Nanobody mutants against a SnoaL-like domain protein, one change at a time

The target is a bacterial SnoaL-like domain protein, possibly one domain of a longer chain. The binder is a nanobody of 115 residues, numbered sequentially along the chain shown rather than by an antibody scheme. None of what follows has been tested at the bench: the structures and the outcomes alike are a model's predictions.

Target sequence: MTERYGNADQLRSIDKIRDDHVMALNSGDADAWVAQFADDGVQMPPNAPENVGKTQIGQWSAGFLSTFKVQFELDVDEVRVIGDWAFERGDYVIGLNPVAGGPSMGERGKYITIYHYGDRNGWRIARDIWNSNNPLSA

Starting nanobody: EVQLVESGGGLVQTGDSLRLSCAASGSTISGFEKAWFRQAPGKQRELVARVFYNDGTDYADFAKVRFTISRDTAKQTVYLQMSSLRPEDTAVYYCAVFFPIFSYWGQGTQVTVSS

Predicted starting complex, target first:
């Protein structure tokens, strides 16, 4: 059961950003995926340096989506809006099929997305962090 | 599965240059972020430089002027060109590549810079 805190318009806008973000991954559209980030967004992949700003996030997504065809789902547990900020947490399932061939791979994990409301573009992803539920490799 | 092997380390003098290489075997790393890290004795491992899929680069402040990361996609190899080396550059240097869901690391190559 998803816990939601915020007015209906704010929550609807955040839902749209999330849905567009998920659709971009599933369609392999790196530009559409990056577009959901704020200009000063920060992406924090597990076990890797963070990517600061849309240029680095875009370079990351271009490499990722050129390498894998992605199947991606979210299960949102909580969305809470406080002023011009919001956070969301939930679970994800991701499947990765190498474009060049080879075994499929995937995982389940959990995430926090932080959104910020900006004057020009409205709500955008400001911070994005996630990690796997799988144990680390030895 | 990806395996990474660093080479080119050694003992050098202050002011010298050194080129480190990192050869990847197994699966291709062409789409992945590639990086060099270093770890001096008693310190945490720190990013030196990284290169993205489309040749964008990012350098630590201490490396911006003196070090250059590059790659040869055909050879599945990542390089770190180091110049004007100083004793504080003494460390084990590690090659890494990053996936969305995991990362691979080499065993490291020692660089020692004497006065």
């Amino acid at each position: 059961m998803t816990e939601r805190y915020g007015n209906a318009d704010q929550l609807r806008s955040i839902d749209k950003i999330r849905d567009d973000h998920v659709m971009a991954l599933n369609s392999g559209d790196a530009d559409a995926w990056v577009a959901q980030f704020a200009d000063d967004g920060v992406q924090m992949p597990p076990n890797a340096p963070e990517n600061v700003g849309k240029t680095q996030i875009g370079q990351w997504s271009a490499g990722f989506l050129s390498t894998f065809k992605v199947q991606f789902e979210l299960d949102v547990d909580e969305v809470r809006v406080i002023g011009d900020w919001a956070f969301e947490r939930g679970d994800y399932v991701i499947g990765l099929n190498p474009v060049a061939g080879g075994p499929s791979m995937g995982e389940r994990g959990k995430y926090i997305t932080i959104y910020h409301y900006g004057d020009r573009n409205g709500w955008r992803i400001a911070r994005d962090i996630w990690n796997s539920n799988n144990p680390l490799s030895a | 599965e990806v395996q990474l092997v660093e080479s080119g380390g050694g003992l050098v003098q202050t002011g010298d240059s050194l080129r480190l290489s990192c050869a990847a075997s197994g699966s291709t790393i062409s789409g992945f972020e590639k990086a060099w890290f270093r770890q001096a004795p008693g310190k945490q491992r720190e990013l030196v430089a990284r290169v993205f899929y489309n040749d964008g680069t990012d350098y630590a402040d201490f490396a911006k002027v003196r070090f250059t990361i590059s790659r040869d996609t055909a050879k599945q190899t990542v390089y770190l060109q180091m110049s004007s080396l100083r004793p504080e550059d003494t460390a084990v240097y590690y090659c890494a590549v990053f996936f969305p869901i995991f990362s691979y690391w080499g065993q490291g190559t020692q660089v020692t810079v004497s006065s």

The site on the target is mostly greasy with polar patches. A loop offers A48, P49, E50 and N51; helices offer Q56, Q59, W60, A62, G63, F64 and S66; strands add F68, L96, M105 and E107. In the starting model, the nanobody's CDR2 lies over the loop and helices, while its CDR3 reaches the loop, W60, F64 and the strands. Each mutant below is compared with the running best, which at first is the starting design.

N54 sits in CDR2. What does the mutation N to K at position 54 do, swapping a short polar side chain for a long, positively charged one?

Result: The mutant scores level with the running best, which therefore stays as it is. N54 hydrogen-bonds to the target's Q59 and packs against it. K54 gives that up and rests on the target's A62 instead. One modest contact seems to be traded for another, which would fit the even score.

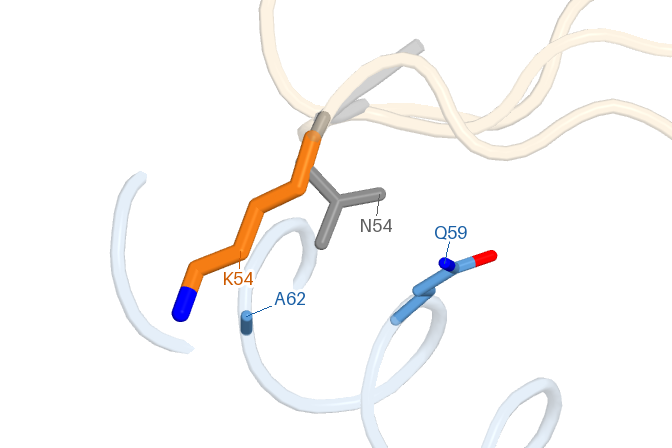
N to K at position 54, with the old side chain in gray, the new one in orange and the target's Q59 and A62 in blue. The close-ups each come from a single predicted structure, whose polar contacts are dashed; a bond that most other predictions lack is treated as absent in the text.

G56, also in CDR2, has no side chain. What follows from G to L at position 56?

Result: By the score, this mutant is superior, and it becomes the running best. G56 only grazes the target's Q59, whereas L56 packs against T55, Q56 and Q59 of the target. The backbone of the binder's N54 also gains a hydrogen bond to Q59. The likely reason is that a greasy side chain now covers a surface that glycine left open.

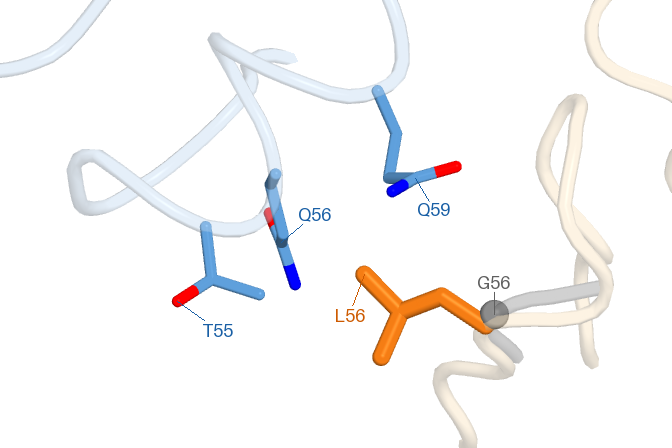
G to L at position 56, beside the target's T55, Q56 and Q59.

Three mutations now come together: N to D at position 54 in CDR2, and F to W at position 98 and F to R at position 102 in CDR3. How does the combination fare?

Result: The triple mutant is predicted to bind more tightly than the running best and replaces it. D54 keeps the backbone hydrogen bond to the target's Q59. W98 stays packed on A48 and P49 but drops N47. R102 only brushes M105, which F102 had packed against, and the binder's F99 takes up that contact. The gain belongs to the set, since nothing here separates the three.

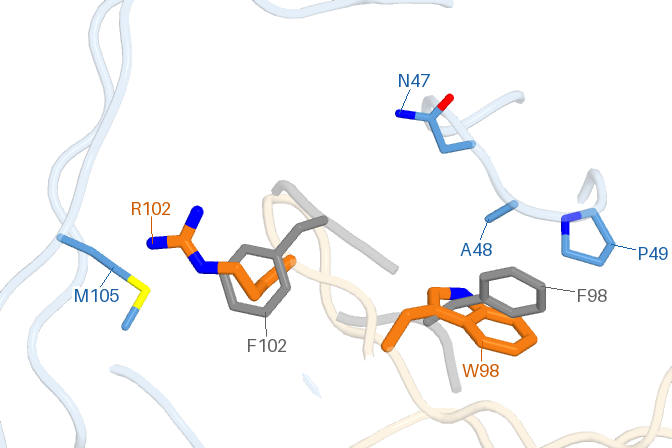
F to W at position 98 and F to R at position 102, with the target's N47, A48, P49 and M105.

Next, R to D at position 50 and Y to V at position 53, both in CDR2, are joined by P to F at position 100 in CDR3. Does the interface hold?

Result: This mutant scores far below the running best, which is kept. R50's side chain had hydrogen-bonded to the target's N51, Q56 and the backbone of E50; Y53 had packed on A62, G63 and S66, and P100 on W60 and F64. The model gives no trustworthy placement for the mutant, so its new contacts cannot be read. Reversing the charge at position 50 may well hurt, as D would face the target's acidic E50, but the three changes cannot be told apart.

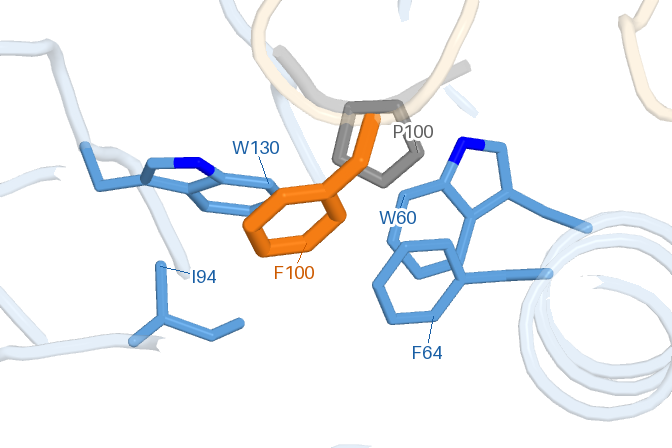
P to F at position 100, near the target's W60, F64, I94 and W130.

G31 lies in CDR1, at the edge of the interface. What happens with G to K at position 31?

Result: The mutant is predicted to bind far more weakly, and the running best stands. Like G31, K31 makes only light contact with the target's G63, S66 and T67, though it loses F64. F32 of the binder gains packing on T67 and F68, while Y53 lets go of S66 and L56 of T55. These mixed shifts do not fully explain so large a drop; a bulky charge placed where glycine was may be part of it.

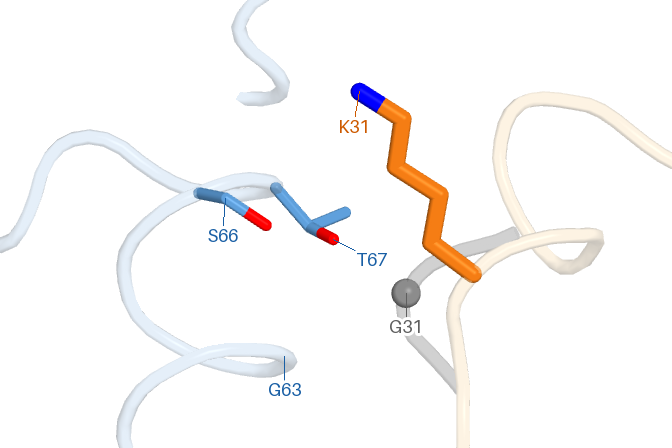
G to K at position 31, alongside the target's G63, S66 and T67.

Back in CDR2, L to A at position 56 shortens the side chain but keeps it nonpolar. Is that enough?

Result: Far inferior by the score, the mutant is set aside. L56 packs on the target's T55, Q56 and Q59, and A56 merely touches Q59. The backbone hydrogen bond from D54 to Q59 disappears too, although D58 gains one to Q56. Because this is a single mutation, the loss can be charged to it, and the probable cause is that alanine is too small to cover this patch.

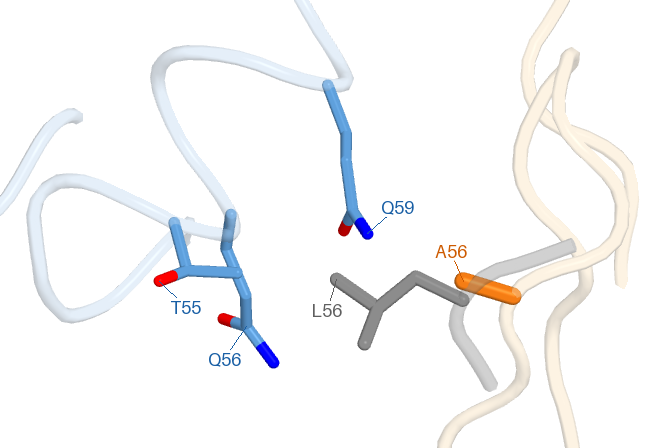
L to A at position 56, with the target's T55, Q56 and Q59.

Three CDR2 positions change at once: Y to M at position 53, L to R at position 56 and D to N at position 58. What does the score say?

Result: It puts this mutant far below the running best, which is unchanged. Before the mutations, Y53 packs on the target's A62, G63 and S66, L56 covers T55, Q56 and Q59, and D58 lightly touches Q56. Afterward the model is too unsure of the pose for any contacts to be trusted. Putting a charge in place of the greasy L56 is a plausible source of trouble, but the blame cannot be divided.

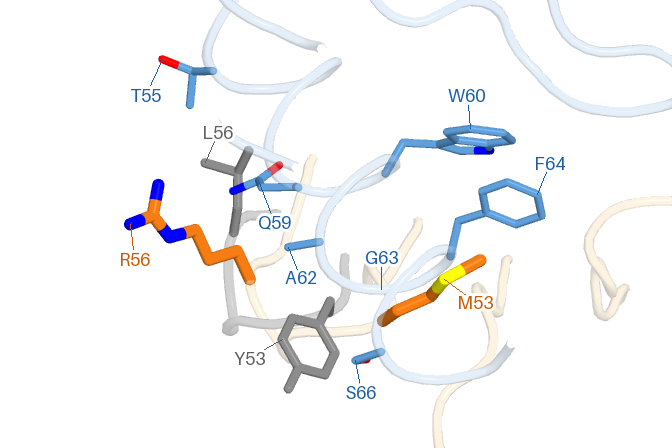
Y to M at position 53 and L to R at position 56, near the target's T55, Q59, W60, A62, G63, F64 and S66.

Now one mutation falls in each CDR: E to M at position 33, Y to N at position 53 and P to I at position 100. How does this mutant compare?

Result: Its predicted binding is far weaker, so the running best carries on. E33 only skims the target's N51 and W60, but Y53 packs on A62, G63 and S66, and P100 on W60 and F64. Again no reliable pose comes back. N53 lacks the aromatic ring of Y53, which may matter, yet the two other changes leave that unproven.

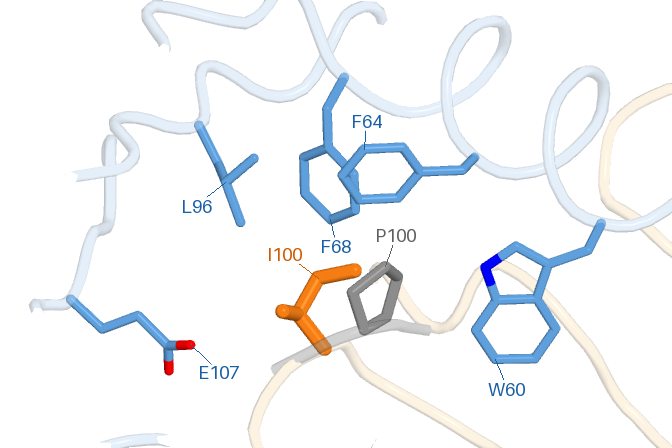
P to I at position 100, beside the target's W60, F64, F68, L96 and E107.

Consider D to N at position 54, L to S at position 56 and W to L at position 98, made together. Can a polar side chain serve at position 56 in this company?

Result: The mutant is far inferior by the score and is not kept. S56 exchanges the packing on the target's T55, Q56 and Q59 for a hydrogen bond to Q59. N54 loses its backbone hydrogen bond to Q59, and L98 still packs on A48 and P49. There are gains as well, F32 packing on T67 and F68 and S103 bonding to the backbone of N47, while Y53 loses S66. The lost greasy cover at position 56 is a likely contributor, not a proven one.

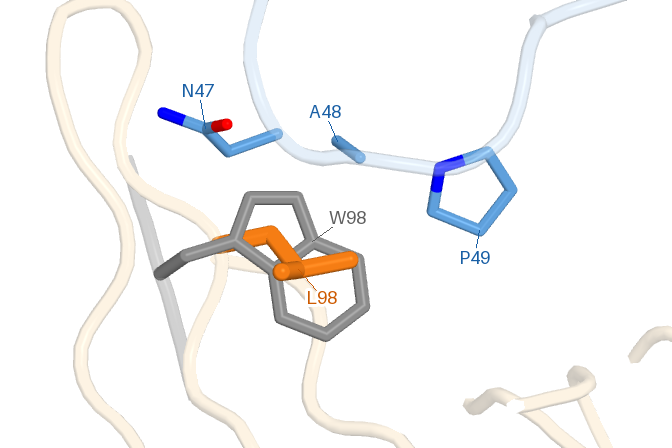
W to L at position 98, with the target's N47, A48 and P49.

L and I have the same atoms, branched differently. What does L to I at position 56 do?

Result: Even this small change scores far below the running best, which remains. I56 packs on the target's Q59 alone, giving up T55 and Q56, and Y53 loses S66. Shape, and not just greasiness, seems to matter here, because size and polarity barely change.

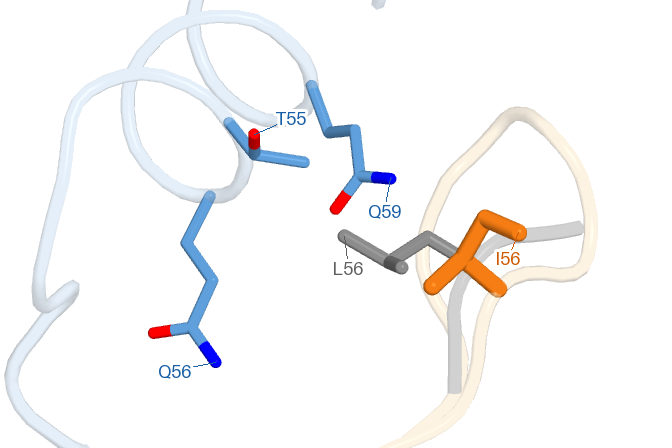
L to I at position 56, shown with the target's T55, Q56 and Q59.

Another trio spans the three CDRs: G to T at position 31, F to L at position 52 and F to I at position 99. What is the outcome?

Result: This mutant is predicted to bind far more weakly and goes no further. T31 gains a hydrogen bond to the target's T67, and L52 keeps its packing on Q56 and Q59. I99 holds F68 but loses M105. Elsewhere, L56 lets go of T55 and Q56, while D58 gains a hydrogen bond to Q56. The lost packing is in keeping with the drop, but no single change can be held responsible.

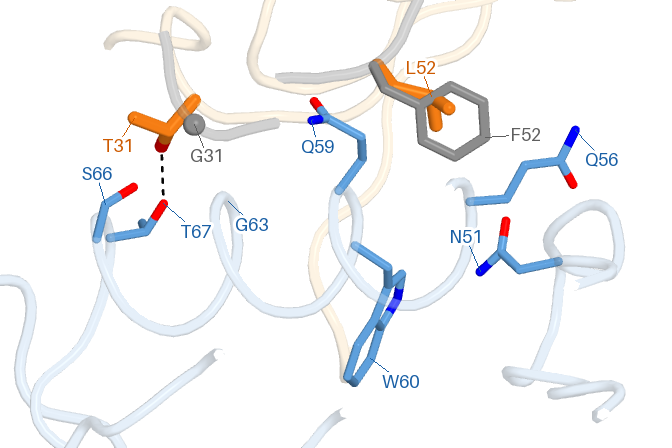
F to L at position 52 and G to T at position 31, near the target's N51, Q56, Q59, W60, G63, S66 and T67.

R102 sits late in CDR3, close to the greasy M105 of the target. Does R to L at position 102 suit that neighbor better?

Result: No, the mutant is inferior by the score, and R102 stays. Yet L102 packs on M105, which R102 only brushes, and the binder's F99 swaps M105 for G63, F64 and T67. On contacts alone this looks like a gain, so the contacts do not explain the result.

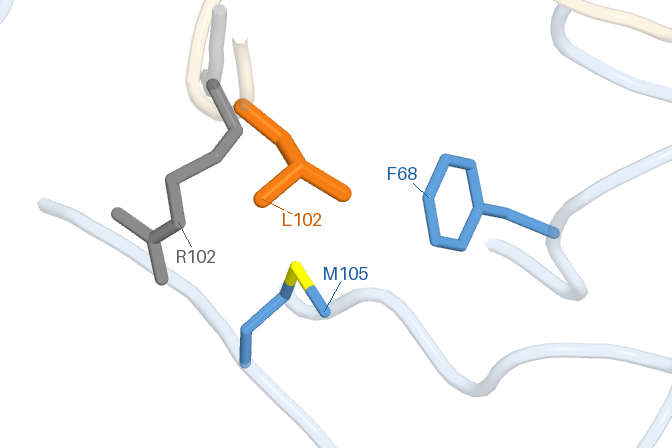
R to L at position 102, beside the target's F68 and M105.

F52 is in the middle of CDR2. What does F to Y at position 52 do, adding a single hydroxyl to the ring?

Result: The mutant scores far below the running best, which holds its place. F52 packs on the target's Q56 and Q59, but with Y52 the model no longer settles on a dependable pose, so there are no contacts to compare. The added polar group may be unwelcome in a packed spot.

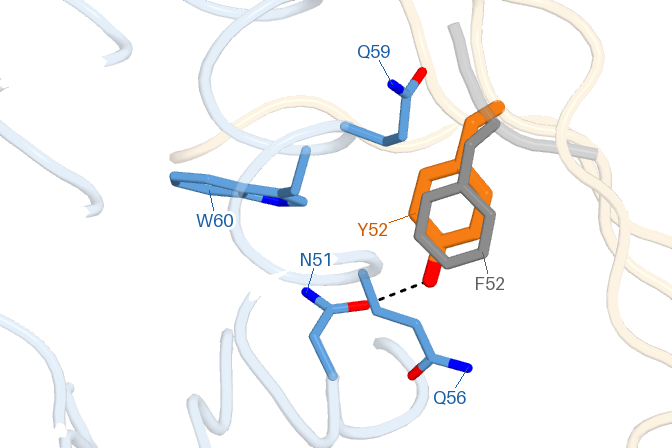
F to Y at position 52, with the target's N51, Q56, Q59 and W60.

In CDR3, F to V at position 99 replaces a large aromatic side chain with a small greasy one. Gain or loss?

Result: A gain: the mutant is predicted to bind more tightly and becomes the running best. F99 packs on the target's F68 and M105; V99 keeps F68 and adds T67. R102 now packs on M105, while I101 gives that contact up. The smaller side chain may leave room for R102 to settle there.

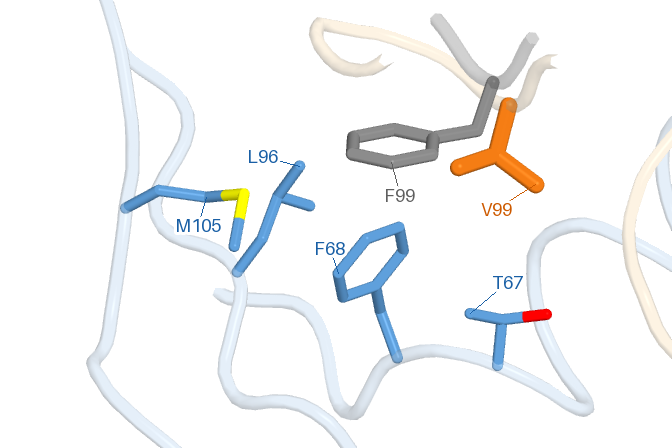
F to V at position 99, near the target's T67, F68, L96 and M105.

With V99 in place, F to W at position 52 tries a larger aromatic ring. Does more surface help?

Result: It does not; the mutant is far inferior by the score, and the running best is retained. W52 still packs on the target's Q56 and Q59. F37 gains P49, W98 hydrogen-bonds to the backbone of N47, and D54 bonds to Q59 but no longer through its backbone. Y53 loses S66 and L56 loses T55. The extra bulk probably disturbs its CDR2 neighbors.

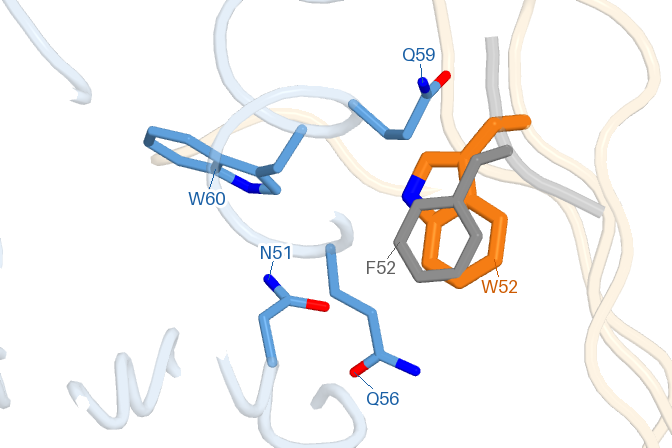
F to W at position 52, alongside the target's N51, Q56, Q59 and W60.

The overall best is therefore the mutant that gained V99, which also carries D54, L56, W98 and R102. It is predicted to bind far more tightly than the starting design.

Final nanobody: EVQLVESGGGLVQTGDSLRLSCAASGSTISGFEKAWFRQAPGKQRELVARVFYDDLTDYADFAKVRFTISRDTAKQTVYLQMSSLRPEDTAVYYCAVWVPIRSYWGQGTQVTVSS

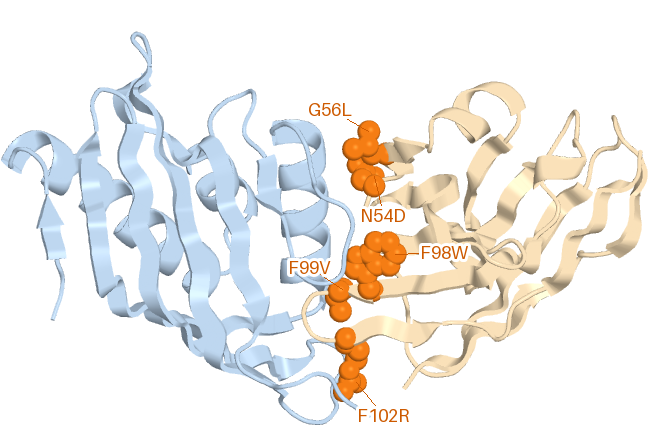
The whole final complex, with the target in pale blue, the binder in pale orange and the side chains that differ from the start as orange spheres.

What, then, does this target want from a binder? The predictions favor a greasy, well-shaped CDR2. Position 56 is the clearest case: L covers the target's T55, Q56 and Q59, and A and I each fail there alone. Position 52 favors F over Y or W, so both added polarity and added bulk are best avoided. Position 31, at the edge, favors G over K.

In CDR3, V at position 99 is favored over F against the target's T67 and F68, and R at position 102 over L, for reasons the contacts leave open. W98 on A48 and P49, and D54 with its backbone bond to Q59, arrived in a successful group, so their own worth is unsettled.

R50, Y53 and P100 carry contacts to the loop and helices, and every mutant that altered them fell far behind. Those changes always came in combination, so keeping all three is the cautious choice, not a demonstrated need.